Substitutions in a nanobody against a GNAT family acetyltransferase

The target is an acetyltransferase (GNAT) family protein from Ornithinicoccus hortensis.

Target sequence: MIRDRRDEDLDRLCAILTAMGHPRPGLSTDDLRGWLVGQESELSWVFDQAPVTVAPTKNVIGHAQIYRPSAEPLVHALEGTPGLTASGTLVIGRLFVRPDRHAAGVARFLLREAVRHIDAQQKQAVLELTRDAHLPWEVCARLGFVEVPSDAPDIVLMTRQE

Starting nanobody, numbered sequentially along the chain: QVQLVESGGGLVQAGGSLRLSCAASGFTISTYTMGWYRQAPGKEREFVAAIINTVDSTYYADSVKGRFTISRDNAKNTVYLQMNSLKPEDTAVYYCAVQSAVVTSRREYYVYWGQGTQVTVSS

Folding the sequences together gives this model.
Amino acid sequence: MIRDRRDEDLDRLCAILTAMGHPRPGLSTDDLRGWLVGQESELSWVFDQAPVTVAPTKNVIGHAQIYRPSAEPLVHALEGTPGLTASGTLVIGRLFVRPDRHAAGVARFLLREAVRHIDAQQKQAVLELTRDAHLPWEVCARLGFVEVPSDAPDIVLMTRQE
Amino acid sequence: QVQLVESGGGLVQAGGSLRLSCAASGFTISTYTMGWYRQAPGKEREFVAAIINTVDSTYYADSVKGRFTISRDNAKNTVYLQMNSLKPEDTAVYYCAVQSAVVTSRREYYVYWGQGTQVTVSS
């Protein structure tokens, strides 16, 4: 199930990222915490395998954030892309899922719900990924995301086609 | 009116099998999370199995993996729990539940519980 991220989820999320080597290998837990919490977000979501109305579970396996573009590399890239503006855009980022046989379905669900949220605000959805993202590209493509050029060396931007 | 009705409980010897049914009315199960939960006397209610229809996936508590199978029949609006290789520690009241697949502060959240069905496993 998709739910709001809690501070108690951060250790679990860092353990997933460490095991994946994401966003890159060799980051400390403090670096990964900073990467997760350093982005001011409109929404931060997790996918939890267990129902929230039963005994507490440690089965968080997925994450996504929705945020306004505010960092200069991202803002510059959006303003340089035909048809996009920073103010007209909400960004989906920090999107990752623990690898297993369910990962593609969980990633698709997180991404679809994020797009639904952004569309309800009448804004353009942009997906921000790292170049070593462990996300299946087929999941993004099936939701209409296509890569757009970016000068930023460590990120991949994708926007939805009509 | 939303209603969940469990059936198929009873008394069975250890090593036996039972199949529980949860008939839903007042909503269509295909877009929700459906689950089975159990409560033994003097214990907290615990998760047994879930089917998350939005991602077409099933999840099980470690204590039942390989022995229990959750399934659905959308035409009958019914969820099942096949329980094989039953043990005395499986003795409990078993509850069916439905809940929202997205549970955030920005969206309405709900859970509905059935009345429960007793399963008793004798040695």

The structures and binding effects described here, however plausible, are computed rather than measured.

The first candidate carries Ile52Val in CDR2, and its predicted binding outlook is neutral. The shorter side chain leaves target Phe47 and lies against target Gln49, Ala50 and Pro51, while neighboring binder residues gain some contacts and lose others. These exchanges appear to balance, and the starting design remains the parent sequence.

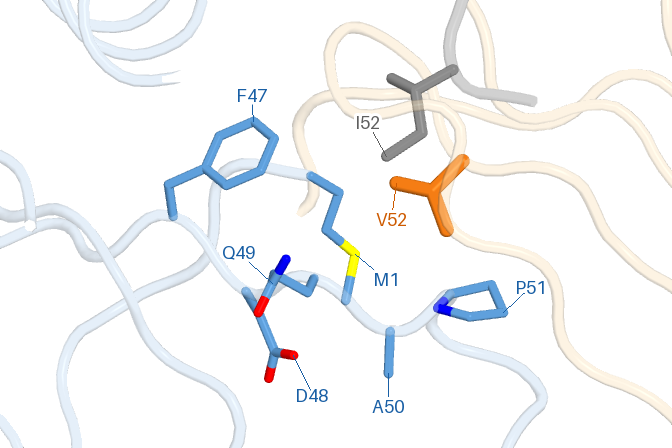
Ile52Val near target Phe47, Gln49 and Pro51, with the old side chain gray, the new one orange and target residues blue. Each close-up shows one of several predicted models, with close polar atoms joined by dashes; some don't hold up in repeat predictions, and the text doesn't count them.

With Gln99Val/Val102Arg/Thr104Asn in CDR3, the binder is expected to bind less avidly. In the parent sequence, Gln99 touches target Met1 and Pro51, Val102 meets target Ile2, Phe109 and Glu113, and Thr104 meets target Arg3, Asp4 and Trp45. The candidate cannot be placed reliably on the target, so its contacts offer no explanation, and it is dropped.

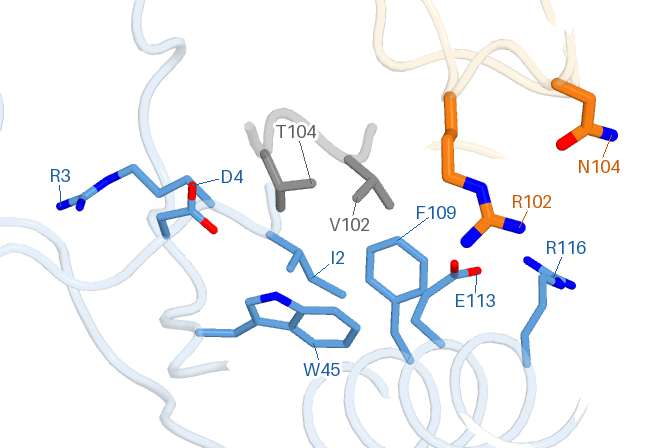
Val102Arg and Thr104Asn laid onto the earlier design's pose, near target Ile2, Trp45 and Glu113.

Ser57Ile in CDR2 sends predicted binding far above that of the parent sequence. Serine touches only target His102, whereas isoleucine also reaches target Phe47. A larger, nonpolar side chain probably covers this aromatic surface better than a small hydroxyl-bearing one. The substitution is carried forward.

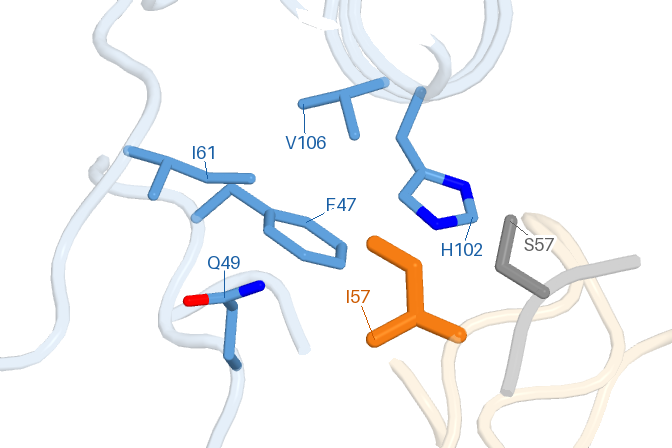
Ser57Ile beside target Phe47, His102 and Val106.

For Thr31Glu/Ala101Pro, the computed outlook is positive. In CDR1, Thr31 has no steady partner, but Glu31 forms a salt bridge with Arg112 on a target helix. In CDR3, Pro101 keeps alanine's backbone hydrogen bond to target Ile2 and its contact with target Phe109. The charge pair, a stiffer loop or both may account for the gain, and both substitutions join the parent sequence.

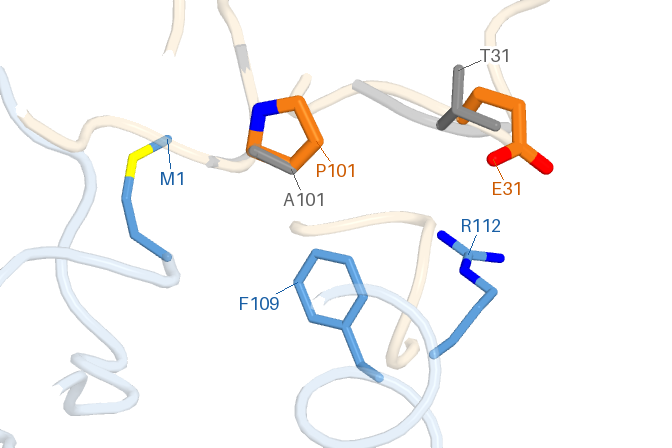
Thr31Glu and Ala101Pro with target Met1, Phe109 and Arg112.

With Pro101Arg/Val102Tyr/Val103Ile, the binder is predicted to bind far less avidly. In the parent sequence, this CDR3 segment pairs with a target strand through backbone hydrogen bonds from positions 101 and 103 to target Ile2. Three larger side chains might disrupt that pairing, though no trustworthy model of the complex emerges to show it. None is kept.

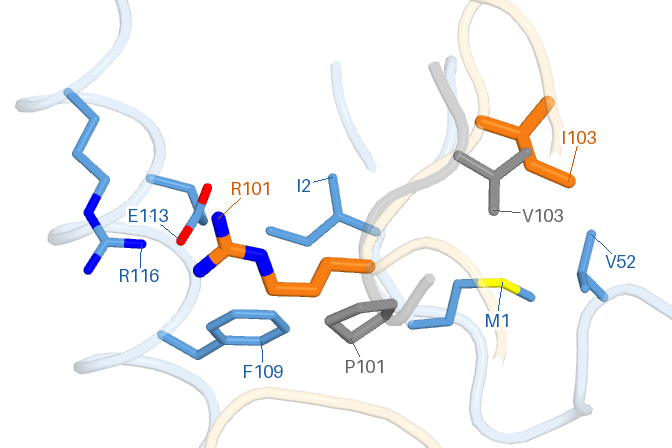
Pro101Arg and Val103Ile near target Met1, Ile2 and Phe109.

Thr54Pro in CDR2 lowers predicted binding relative to the parent sequence. Threonine and proline both rest on target Phe109, so the contacts do not explain the loss. The candidate is set aside.

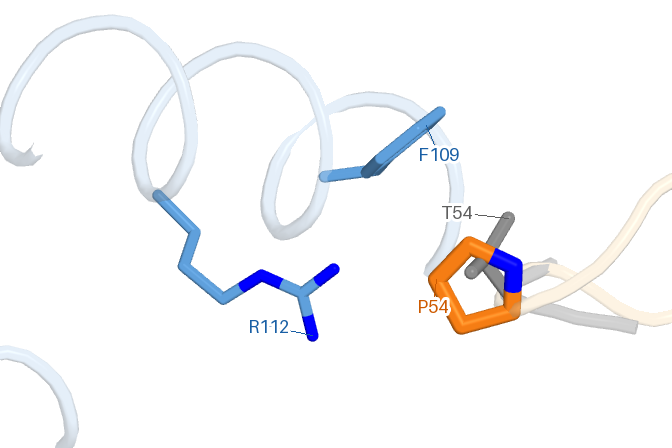
Thr54Pro beside target Phe109 and Arg112.

The modelled outlook for Arg107Tyr/Tyr109Lys in CDR3 is neutral. Position 107 trades a salt bridge with target Glu113 for a hydrogen bond to target His117, which binder Arg106 now also touches. Lys109 only grazes target Val52, where tyrosine made fuller contact. Gains and losses seem to cancel, and the parent sequence stands.

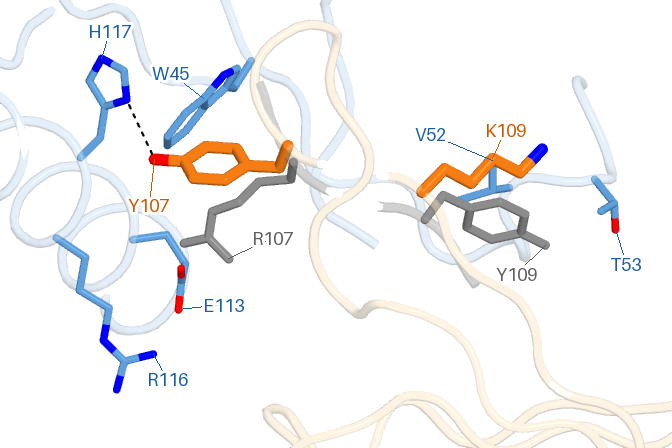
Arg107Tyr/Tyr109Lys with target Val52, Glu113 and His117.

With Thr33Ile/Thr54Pro/Tyr109Lys, the binder is expected to bind more avidly. In CDR1, Thr33 has no steady contact, whereas Ile33 lies against the nonpolar target residues Met1 and Pro51. Pro54 stays on target Phe109. Lys109 and binder Val103 let go of target Val52, which the binder's framework residues Tyr37 and Phe47 take up, and binder Gln99 gains a hydrogen bond to the backbone of target Pro51.

Since Thr54Pro alone is unfavorable, the new hydrophobic packing is a plausible explanation, but no candidate isolates Thr33Ile. All three substitutions enter the parent sequence.

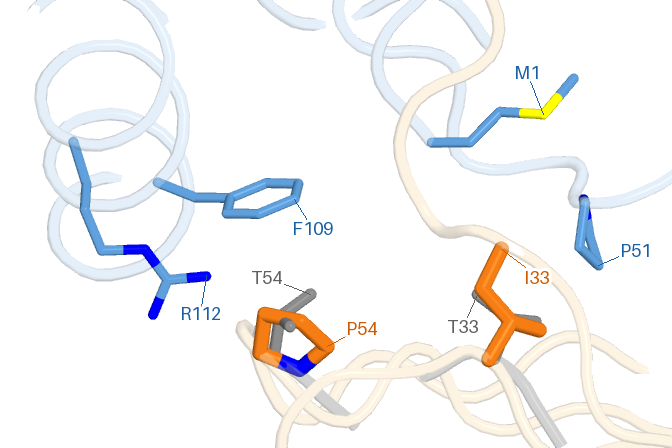
Thr33Ile and Thr54Pro with target Met1, Pro51 and Phe109.

Thr104Phe in CDR3 brings computed binding down. The ring keeps threonine's contacts with target Arg3, Asp4 and Trp45 and adds target Ile2. However, binder Ser105 loses a hydrogen bond to target Asp4, and binder Arg107 loses its salt bridge with target Glu113. The extra bulk apparently costs more in neighboring polar interactions than it returns in packing, so threonine stays.

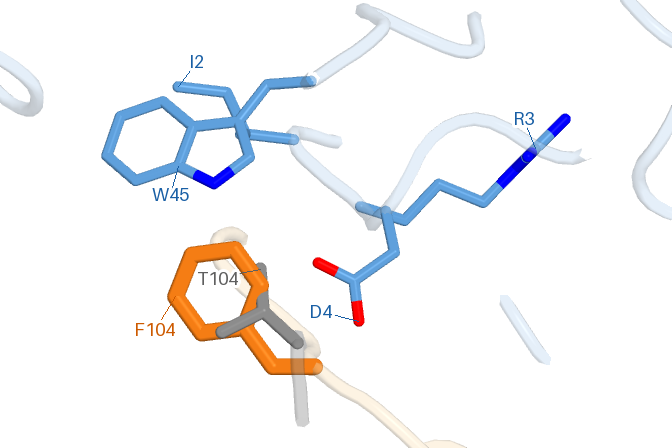
Thr104Phe among target Ile2, Arg3, Asp4 and Trp45.

For Glu31Gln/Pro101Phe, the predicted outlook is strongly negative. Glutamine lacks the charge that pairs with target Arg112, and phenylalanine may crowd the backbone pairing with target Ile2. Both ideas rest on the earlier structure, because this candidate has no dependable binding geometry. It is discarded.

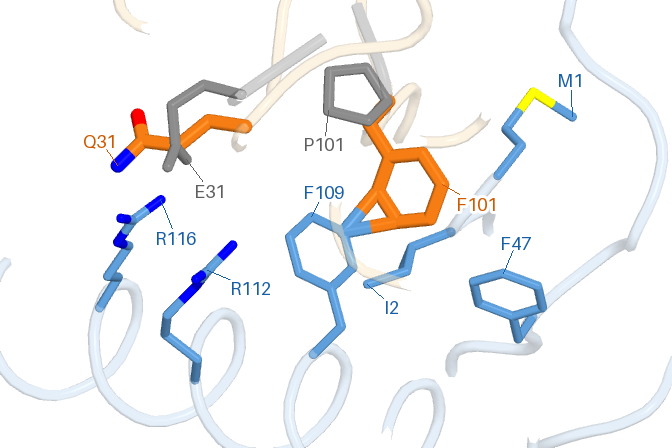
Glu31Gln/Pro101Phe near target Ile2, Phe109 and Arg112.

With Pro101Ala/Val111Gln in CDR3, the binder is predicted to bind much as before. Alanine preserves proline's contacts with target Ile2 and Phe109, and neither residue at position 111 engages the target steadily. Binder Glu31 gains a salt bridge with target Arg116 but also approaches the like charge of target Glu113. Proline thus appears dispensable at position 101, although the parent sequence retains it.

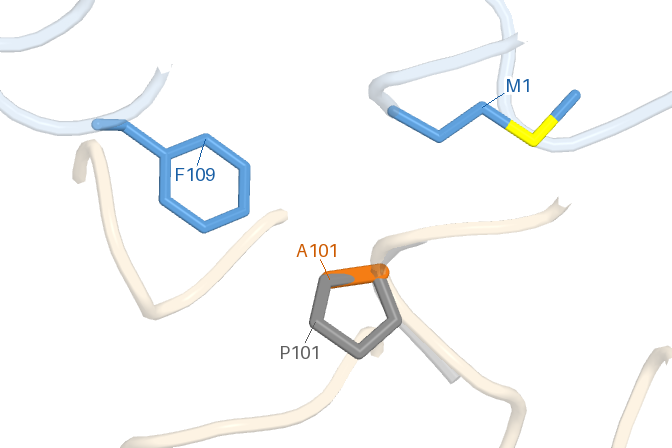
Pro101Ala beside target Met1 and Phe109.

Gln99Gly/Val102Phe in CDR3 puts predicted binding far below that of the parent sequence. Glycine gives up the hydrogen bond to target Pro51, while Phe102 keeps valine's contacts with target Ile2 and Glu113 and adds target Trp45. The binder's framework also loses its hold on target Val52. A more flexible loop or an oversized ring could be responsible, and neither substitution is kept.

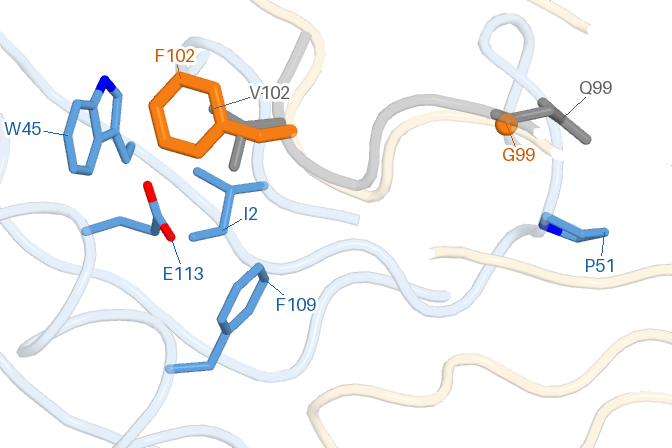
Gln99Gly/Val102Phe with target Ile2, Trp45, Pro51 and Glu113.

The computed outlook for Asp56Met/Ser105Pro is negative. Position 56 in CDR2 only brushes target His102 before and after. In CDR3, Ser105 hydrogen-bonds to target Asp4 through both backbone and side chain, whereas proline, with neither an amide hydrogen nor a hydroxyl, merely touches it. That loss is a plausible cause, though it is not tested alone, and the parent sequence is unchanged.

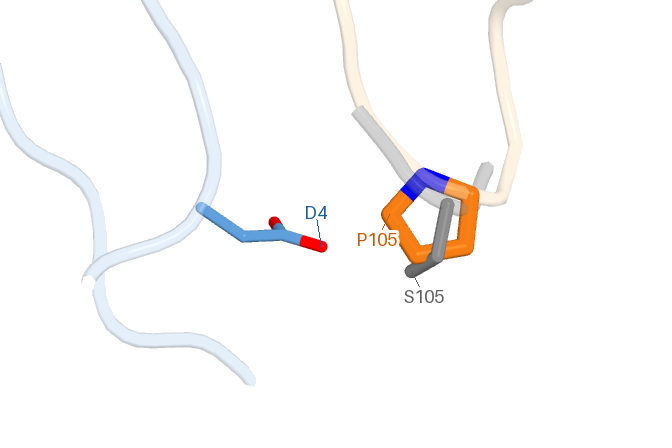
Ser105Pro beside target Asp4.

With Glu31Asp/Tyr59Gln/Arg106Tyr, the binder is expected to bind less avidly. Asp31 loses the salt bridge with target Arg112, presumably because it is shorter. In CDR2, Tyr59 spans target loop residues Gln49, Ala50, Pro51 and Asn59, of which glutamine retains only Gln49. In CDR3, Tyr106 sits more firmly than arginine on target Leu43 and His117, but this apparently does not compensate. The candidate is dropped.

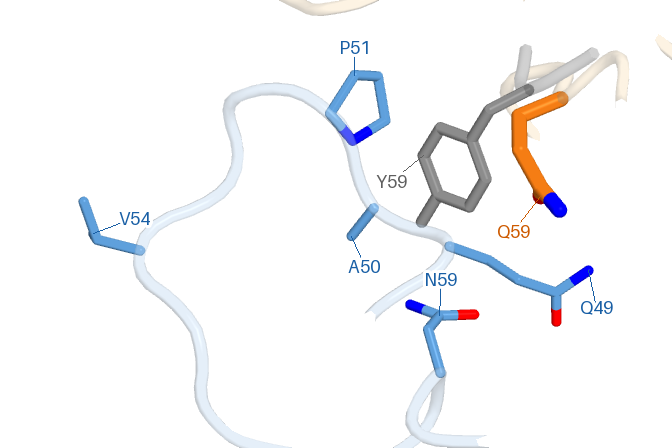
Tyr59Gln with target Gln49, Ala50, Pro51 and Asn59.

Val55Ile in CDR2 takes modelled binding sharply down. Valine nestles among target Phe47, Gly105, Val106 and Phe109, but isoleucine keeps only Phe109, and binder Ile57 also comes away from target Phe47. The site seems too tight for even one more carbon, so a normally conservative substitution may displace the loop. Valine stays.

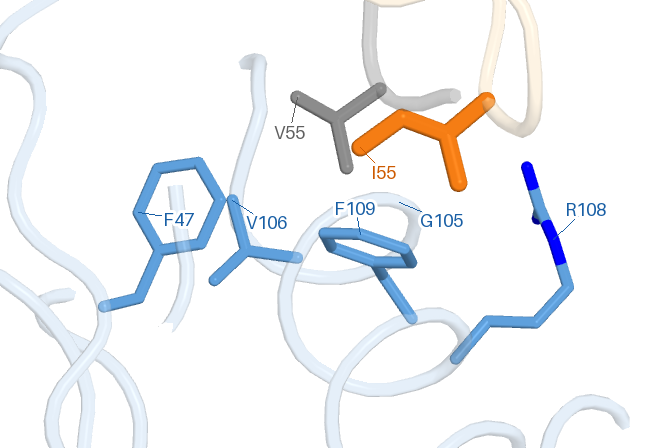
Val55Ile among target Phe47, Gly105, Val106 and Phe109.

For Tyr59Leu/Pro101Met/Val102Gln, the predicted outlook is strongly negative. Leu59 loses tyrosine's contacts with target Ala50 and Asn59. Met101 adds a contact with target Phe47 and Gln102 hydrogen-bonds to target Glu113, yet the binder's framework shifts from target Val52 to target Thr53 and Val54. The new contacts may come at the expense of the overall fit, and the candidate is not adopted.

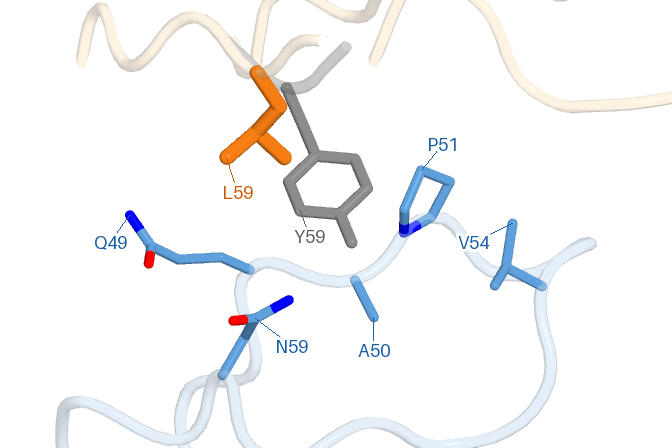
Tyr59Leu with target Gln49, Ala50, Pro51 and Asn59.

The best design overall carries Thr31Glu/Thr33Ile/Thr54Pro/Ser57Ile/Ala101Pro/Tyr109Lys. It is predicted to bind far better than the starting nanobody, and its interface is modelled with confidence.

Its sequence is: QVQLVESGGGLVQAGGSLRLSCAASGFTISEYIMGWYRQAPGKEREFVAAIINPVDITYYADSVKGRFTISRDNAKNTVYLQMNSLKPEDTAVYYCAVQSPVVTSRREKYVYWGQGTQVTVSS

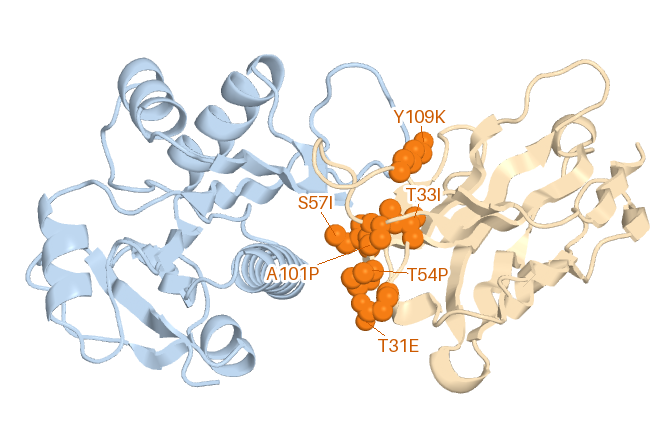
The whole final complex, with the target pale blue, the binder pale orange and side chains that differ from the start as orange spheres.

The predictions favor a binder that covers two largely nonpolar patches with closely fitted side chains. Around target Phe47, His102 and Phe109, they favor isoleucine at binder position 57, the clearest single gain, and valine at 55. Around target Met1, Pro51 and Val52, the preferred arrangement uses binder Ile33, the aromatic residues Tyr37, Phe47 and Tyr59, and a hydrogen bond from Gln99.

Along the target's first strand, the predictions favor compact CDR3 residues: proline or alanine at 101, valine at 102 and 103, threonine at 104, and a hydrogen-bonding serine at 105. Binder Glu31 and Arg107 supply complementary charges for target Arg112 and Glu113, although the latter pairing appears replaceable. The clearest thing to avoid is extra bulk at binder positions 55 and 104. Larger residues at 101 and 102, proline at 105, and replacement of Glu31, Tyr59 or Gln99 also accompany weaker predicted binding, though each is seen only in combination with other substitutions.